Interviewer: The target is an FHA domain-containing protein from Thermoleophilia bacterium.

Target sequence: MHCTNCGHQNTEDANYCAKCGSYLVAESHTGTIAMPLPGVGRDPESHVPVEPSGGQGAALVIRSGGGRAGERFRINDKTTIGRSPSSDVFLDDITVSREHAVVYNDASSVRVEDRASLNGTFVNHERVEKCTLVHGDEIQIGKYKLTYLED

Starting minibinder: QTLEELFEEYSEEYLEELYEAAIEWVENFLGYVSDYDILIAEPVSVAYDDDGNKLLAVLVTHIYIEDGEEKEKDYNLYMFLN

Predicted starting complex, target first:
């Protein structure tokens, strides 16, 4: 079985790609696009284990989306996230607002703030307007899942 | 603008790409989707954001089995149109 996100060959019983961490799924069928999948839902904990940031301070790491798993972004005082090419974290996705969210690092905490995005910013599956991040938090913006890492 | 006017302005293939993107959004949000789950995307309306960008409102319906019962959850998304 090959990963549709990164092309890595995985075992046929894998639930997540060993290389990029994307969930391995059968292709959707459409009418308005629907897909039955095998098995009754297991609720595994999220599809990617938390990794250390690699000793470079606070970072966001793309875990899945757009074939970009593994891309890492250092979080400085202010880190912009959006579909605008001028964003510090550029997410090329038609569900992402141009100025979607901002991550602030003020030495005592790191927080994400949604900038009135149309589809929302989600931290650990909860829609947030503002949220203090802790190591290992999962952030979803559009089709992208990112993990907040700190050292 | 109405949905009928949108369907005249945009190709079916482009609109299907928007529906697939909406489905992908929900799949990534869920993280795990069983083989018995069904995700259906359908257009709802045309909208504009505060900057005047044209949007398509898309409803994604997730149908799944929980404790032997069929359940349904809706996701409302806005797709930016070009």
């Amino acid at each position: 079985m090959h990963c549709t996100n990164c092309g890595h060959q995985n075992t046929e019983d894998a639930n997540y790609c060993a290389k990029c961490g994307s969930y391995l799924v059968a292709e959707s069928h459409t009418g308005t696009i629907a897909m039955p999948l095998p098995g009754v839902g297991r609720d595994p904990e999220s599809h990617v284990p938390v990794e250390p940031s690699g000793g470079q301070g606070a970072a966001l790491v793309i875990r899945s989306g757009g074939g970009r798993a593994g891309e890492r972004f250092r979080i400085n005082d202010k880190t912009t996230i959006g579909r605008s090419p001028s964003s510090d974290v550029f997410l090329d996705d038609i569900t992402v607002s141009r100025e979607h969210a901002v991550v602030y690092n003020d030495a005592s905490s790191v927080r994400v703030e949604d900038r009135a995005s149309l589809n929302g910013t989600f931290v650990n599956h909860e829609r947030v307007e503002k949220c203090t991040l802790v190591h290992g938090d999962e952030i979803q913006i559009g089709k992208y899942k990112l993990t907040y890492l700190e050292d | 603008q109405t949905l009928e006017e949108l369907f005249e302005e945009y190709s079916e293939e482009y609109l299907e790409e928007l529906y697939e993107a909406a489905i992908e959004w929900v799949e990534n949000f869920l993280g795990y989707v069983s083989d018995y789950d069904i995700l259906i995307a359908e257009p709802v309306s045309v909208a504009y954001d505060d900057d005047g960008n044209k949007l398509l409102a898309v409803l994604v319906t997730h149908i799944y089995i929980e404790d032997g019962e069929e359940k349904e959850k809706d996701y409302n998304l806005y797709m930016f149109l070009n």

All structures and outcomes here are computed predictions, with no binding measured.

Give me a call on the binder substitutions W25I, I38M and I40Q: keep, cut, or indifferent?

Designer: Cut; predicted binding worsens. In the binder's second helix, W25 rests against target T95, F122 and G142 and makes a backbone hydrogen bond to Q140. The variant has no reliable placement. Since binder I38 and I40 had no steady contacts, I suspect the lost ring, though it isn't tested alone.

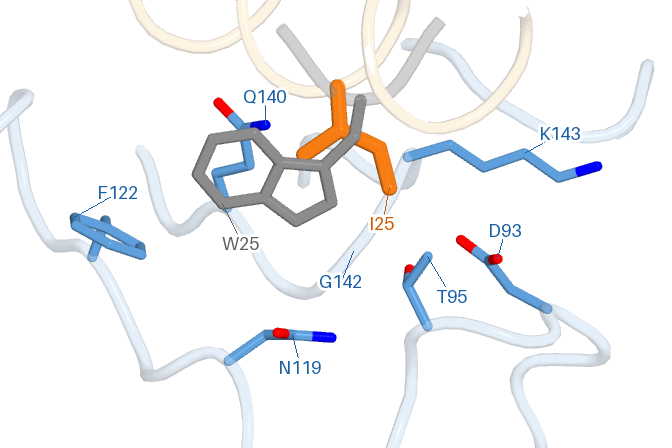
Binder W25I near target T95, F122 and G142, with the old side chain gray, the new one orange and target residues blue. Each close-up shows one of several predicted models, with close polar atoms joined by dashes; a bond that most other predictions lack is treated as absent in the text.

Interviewer: Compare the I38V variant with the running best, still the starting design: which is predicted to bind more tightly?

Designer: Neither; they look equivalent. This position in the binder's first strand makes no lasting contact with either side chain. The binder shifts and its L18 leaves target I94, at no apparent cost.

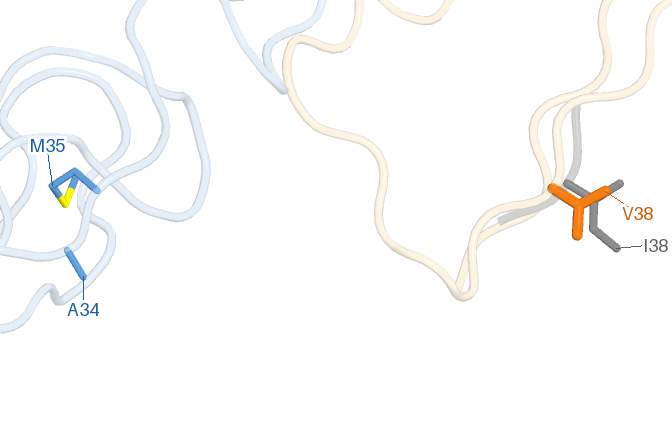
Binder I38V with target A34 and M35.

Interviewer: Is W25H with Y78R expected to enhance or reduce affinity?

Designer: Expected to do neither, but the binder docks differently. Its H25 makes a backbone hydrogen bond to target Y16 in place of tryptophan's contacts. Binder position 78 trades target L118 and N119 for a hydrogen bond to T11 and a salt bridge with D13. These polar contacts may offset the lost packing, but neither substitution is kept.

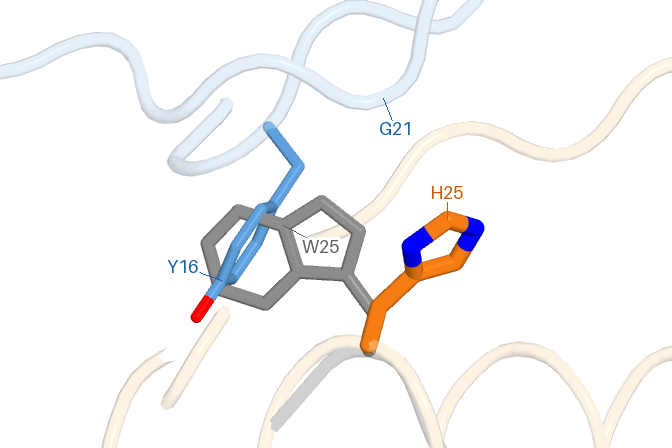
Binder W25H with target Y16 and G21, the old binder overlaid on the new pose.

Interviewer: What's your call on N28S, F29A and D35E?

Designer: Indifferent; modelled binding is flat. Binder S28 retains asparagine's contacts with target K143 and K145 and adds a hydrogen bond to Q140. Binder A29 loses the ring's packing against target F122, H125 and Q140, while loop position 35 stays unengaged. Elsewhere, binder E24 gains a salt bridge to target K143, and binder F80 loses its backbone bond to target I94 and its contact with V96. Gains and losses may cancel.

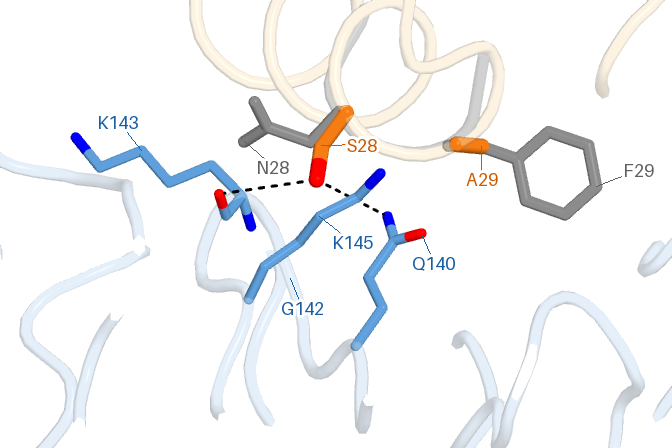
Binder N28S and F29A with target Q140, K143 and K145, the old binder overlaid on the new pose.

Interviewer: Which should bind more tightly, the running best or a variant with F29Y, A41P and L77R?

Designer: The running best, by prediction. Binder F29 lay against target F122, H125 and Q140, and binder L77 against target N119; now no dependable pose emerges. The added hydroxyl, the new charge or a proline disrupting the first strand could each be responsible.

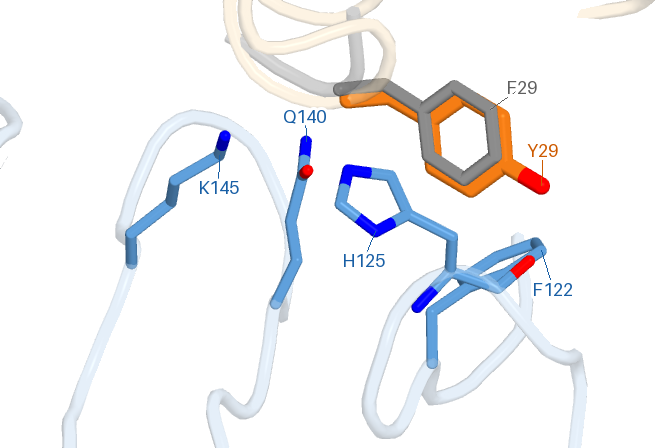
Binder F29Y overlaid on the earlier pose, near target F122, H125 and Q140.

Interviewer: Are F29V, L30Y and L39R expected to be affinity-enhancing or affinity-reducing?

Designer: Expected to be reducing. The variant can't be placed with confidence. Only binder F29 had steady contacts, and valine, which is shorter and less suited to a helix, may cover target F122 poorly. But alanine was tolerated there in other company, so the substitutions at 30 and 39 may matter too.

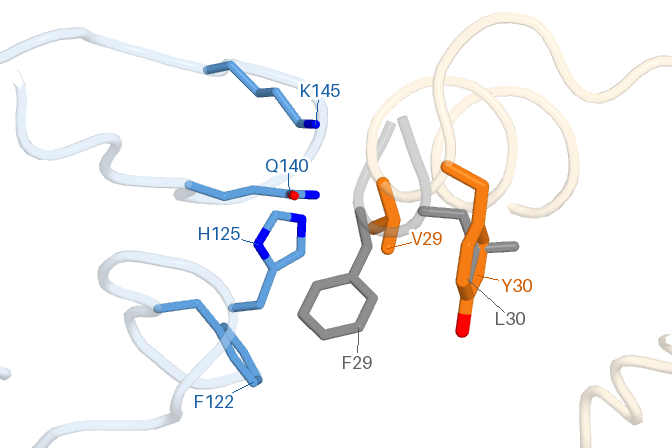
Binder F29V and L30Y overlaid on the earlier pose, near target F122, H125 and Q140.

Interviewer: E24K, V33I and Y36W: keep, cut, or indifferent?

Designer: Cut; computed binding weakens. Binder E24 leaned on target K143, while binder loop residues V33 and Y36 had no stable partners. The variant's docking is uncertain. Lysine beside lysine might repel, or the bulkier loop might fit badly; I can't separate the two.

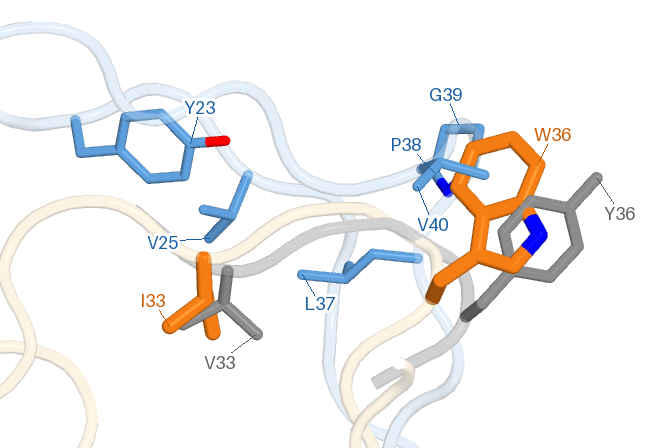
Binder Y36W and V33I overlaid on the earlier pose, near target Y23, V25, L37 and P38.

Interviewer: Compare D35E alone with the running best: which has the tighter predicted binding?

Designer: Neither; they come out alike. The binder loop keeps its charge and still has no steady contact at 35. A shift lets binder D51 form a salt bridge with target R98, without evident benefit, so the starting design stays.

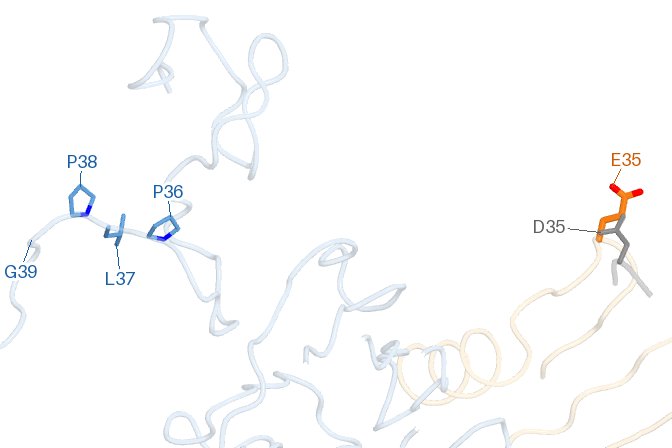
Binder D35E with target P36, L37, P38 and G39.

Interviewer: What do you expect E24K, N28T and N76G to do to affinity?

Designer: They're expected to enhance it, and this becomes the running best. Binder T28 keeps the hydrogen bonds to target K143 and K145, and its packing extends from K143 to Q140 and K145. Threonine's methyl group plausibly suits the carbon-rich stems of those side chains. Binder K24 still touches target K143, and binder G76 gives up a marginal contact with target N119. Binder F80 loses its bond to target I94 and its packing on V96. No single substitution can take the credit.

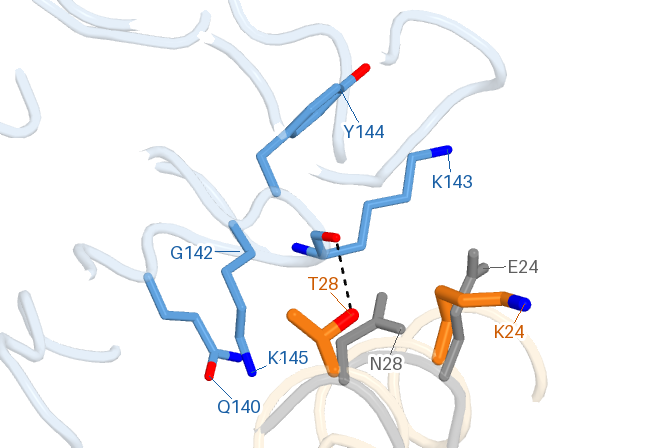
Binder N28T and E24K with target Q140, K143 and K145.

Interviewer: Give me a call on T28E.

Designer: Cut; predicted binding worsens sharply. Threonine nestled among target Q140, K143 and K145, whereas glutamate leaves no convincing pose. Nearby lysines might seem to invite an acid, but the site probably needs a compact hydrogen-bond donor for the K143 backbone.

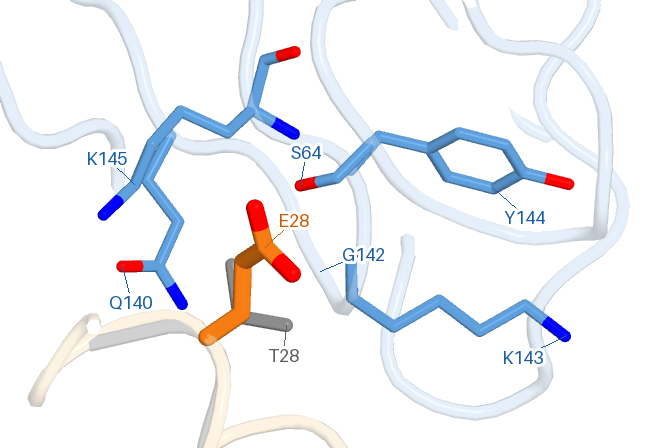
Binder T28E overlaid on the earlier pose, near target Q140, K143 and K145.

Interviewer: Which binds more tightly in the predictions, K24E with F29H or the running best?

Designer: The running best, by far. Binder K24 touched target K143, and binder F29 covered target F122, H125 and Q140; the variant has no settled position. The starting design docked with E24, so I lean toward polar histidine being a poor replacement, without proof.

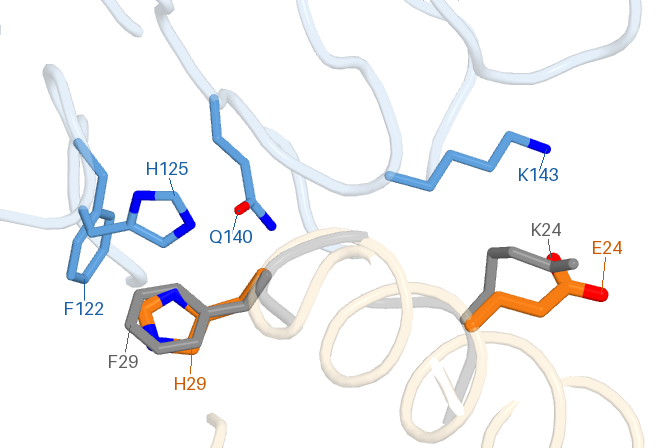
Binder F29H and K24E overlaid on the earlier pose, near target F122, H125 and K143.

Interviewer: Is M79L expected to raise or lower affinity?

Designer: Expected to raise it, so it's carried forward. In the binder's third strand, leucine meets target I94 and T95 as methionine did. Its neighbor F80 regains the backbone-to-backbone hydrogen bond with target I94 and the contact with V96. The branched, less flexible leucine may seat the strand better.

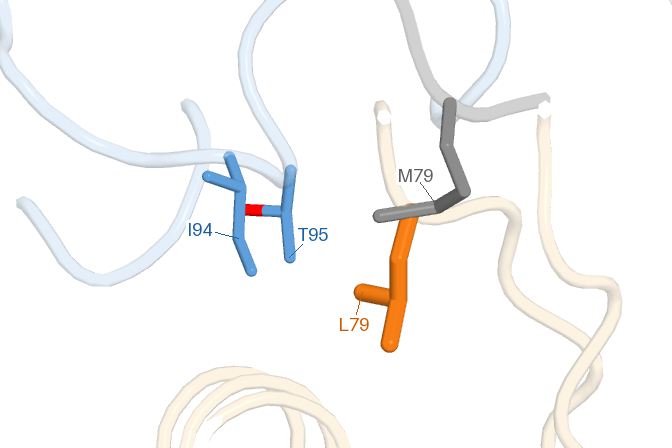
Binder M79L with target I94 and T95.

Interviewer: Keep, cut, or indifferent on K24E, F29Q and L55E?

Designer: Cut; modelled binding is much weaker, and no trustworthy pose remains. Binder L55, in the second strand, lay against target L118, binder F29 against target F122 and H125, and binder K24 against target K143. Making both hydrophobic residues polar is a likely cause, though their shares are unknown.

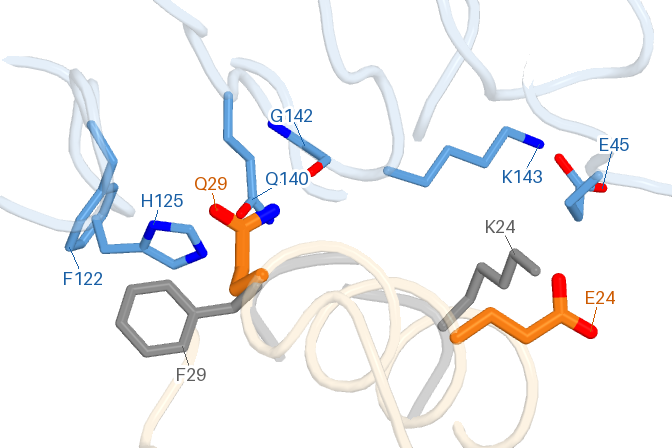
Binder F29Q and K24E overlaid on the earlier pose, near target F122, H125 and K143.

Interviewer: Compare the F7I, D35E and Y48N variant with the running best: which should bind more tightly?

Designer: The variant is predicted to, and all three substitutions stay. They sit in the binder's first helix, a loop and the first strand, with no steady target contact before or after. The pose shifts, but the contacts don't explain the gain. D35E alone was neutral earlier.

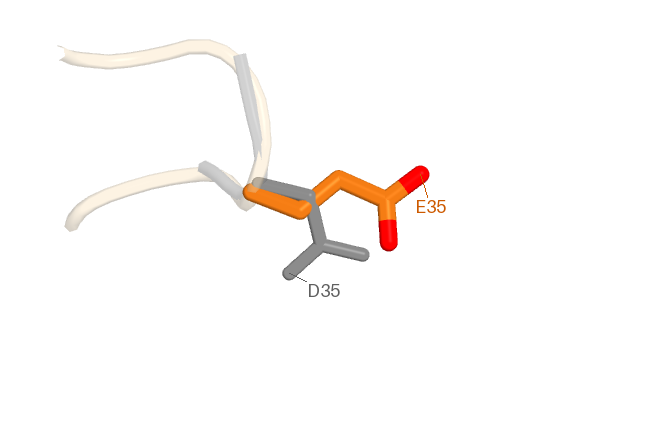
Binder D35E, the old binder overlaid on the new pose, with no target residue close enough to draw.

Interviewer: Would you expect F29L, L55M and L77M to enhance or reduce affinity?

Designer: I'd expect a large reduction. Binder F29 touched target P36, F122 and H125, while binder L55 and L77 met target L118 and N119, respectively. All three stay hydrophobic, yet the variant finds no clear docking. That suggests shape matters at one or more of these positions.

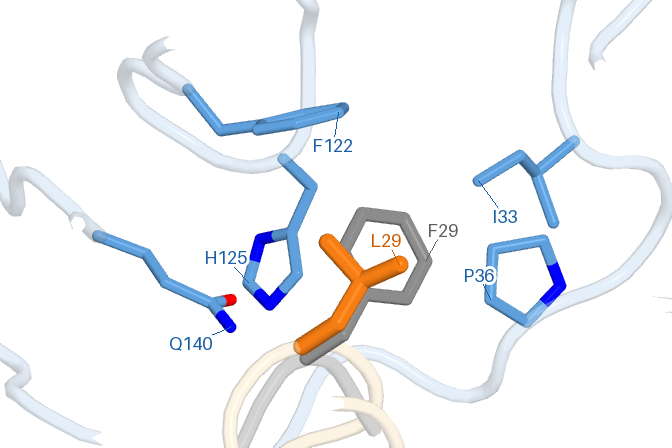
Binder F29L overlaid on the earlier pose, near target P36, F122 and H125.

Interviewer: Your call on T28D?

Designer: Cut; predicted binding falls steeply. Threonine's fit against target Q140, K143 and K145 gives way to an uncertain placement. Aspartate is about the size of the original asparagine, so length alone is an unlikely explanation. Both acids bring a negative charge and lack a side-chain donor for the target backbone.

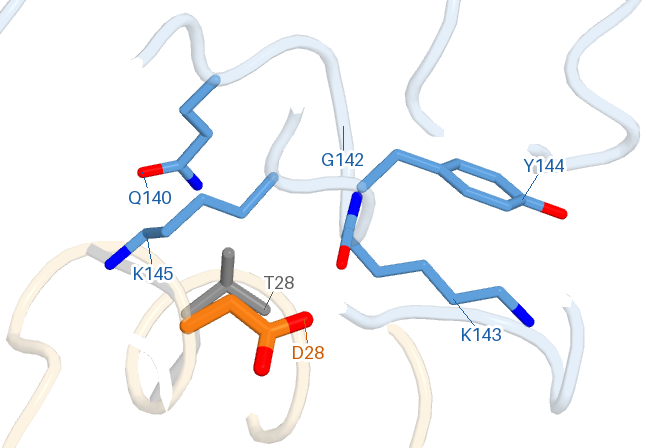
Binder T28D overlaid on the earlier pose, near target Q140, K143 and K145.

Interviewer: E42T with I63K, or the running best: which is modelled to bind more tightly?

Designer: The variant, which becomes the running best. In the binder's first strand, T42 just grazes target C20, where glutamate had no steady contact. Position 63, in the second strand, has none either way. The binder shifts, but so faint a touch hardly explains the improvement.

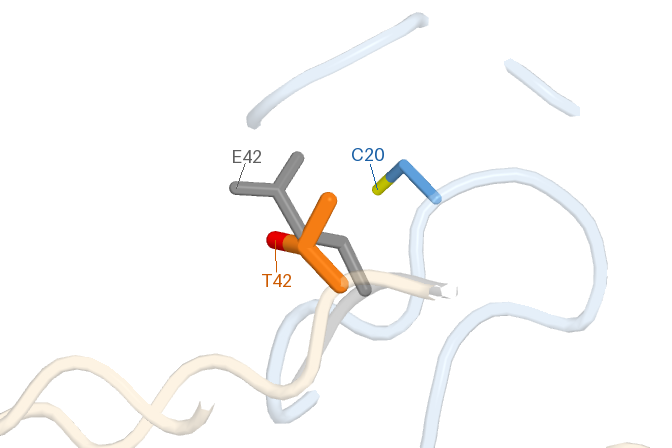
Binder E42T with target C20, the old binder overlaid on the new pose.

Interviewer: Are I40L, T42A and P43V expected to be enhancing or reducing?

Designer: Expected to reduce affinity. In the running best, binder I40 rests on target S22, and binder T42 and P43 brush target C20. All those contacts disappear, and a new one between binder F80 and target T95 apparently doesn't compensate. The first strand's fit seems to matter.

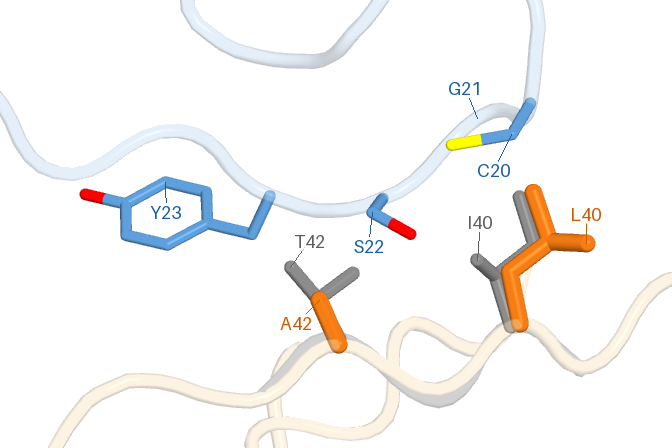
Binder I40L and T42A with target C20, G21 and S22, the old binder overlaid on the new pose.

Interviewer: Which design comes out best overall?

Designer: The one carrying F7I, E24K, N28T, D35E, E42T, Y48N, I63K, N76G and M79L. It is predicted to bind far better than the start, with a confidently modelled interface.

Its sequence: QTLEELIEEYSEEYLEELYEAAIKWVETFLGYVSEYDILIATPVSVANDDDGNKLLAVLVTHKYIEDGEEKEKDYGLYLFLN

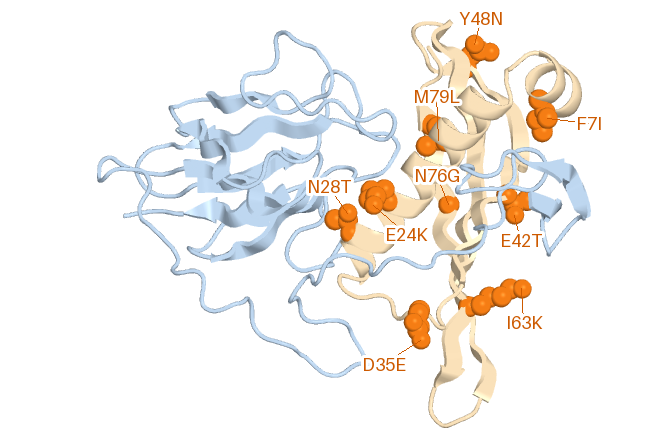
The whole final complex, with the target pale blue, the binder pale orange and side chains that differ from the start as orange spheres.

Interviewer: So what does this target want from a binder?

Designer: On the binder's second helix, the predictions favor a compact, neutral hydrogen-bond donor at 28, such as threonine, facing target Q140, K143 and K145. They also favor aromatic binder residues W25 and F29 around target F122. That evidence is less direct, because those rings only change alongside other residues, and variants containing H25 or A29 break even.

On the binder's third strand, they favor leucine over methionine at 79, against target I94. Beside it, binder F80 bonds to the I94 backbone and fits against target R83, V96, S97 and L118. Binder L55, L77 and Y78 supply largely hydrophobic side chains around target L118 and N119.

The best design also reaches another target loop. Binder E16, E20 and I23 meet target Y16, binder I40 touches target S22, and binder A41 pairs backbones with target G21.

Above all, the predictions argue against an acid at binder position 28, despite the nearby lysines. They also discourage replacing F29 together with L55 or L77, even conservatively, and reshaping positions 40, 42 and 43 at once.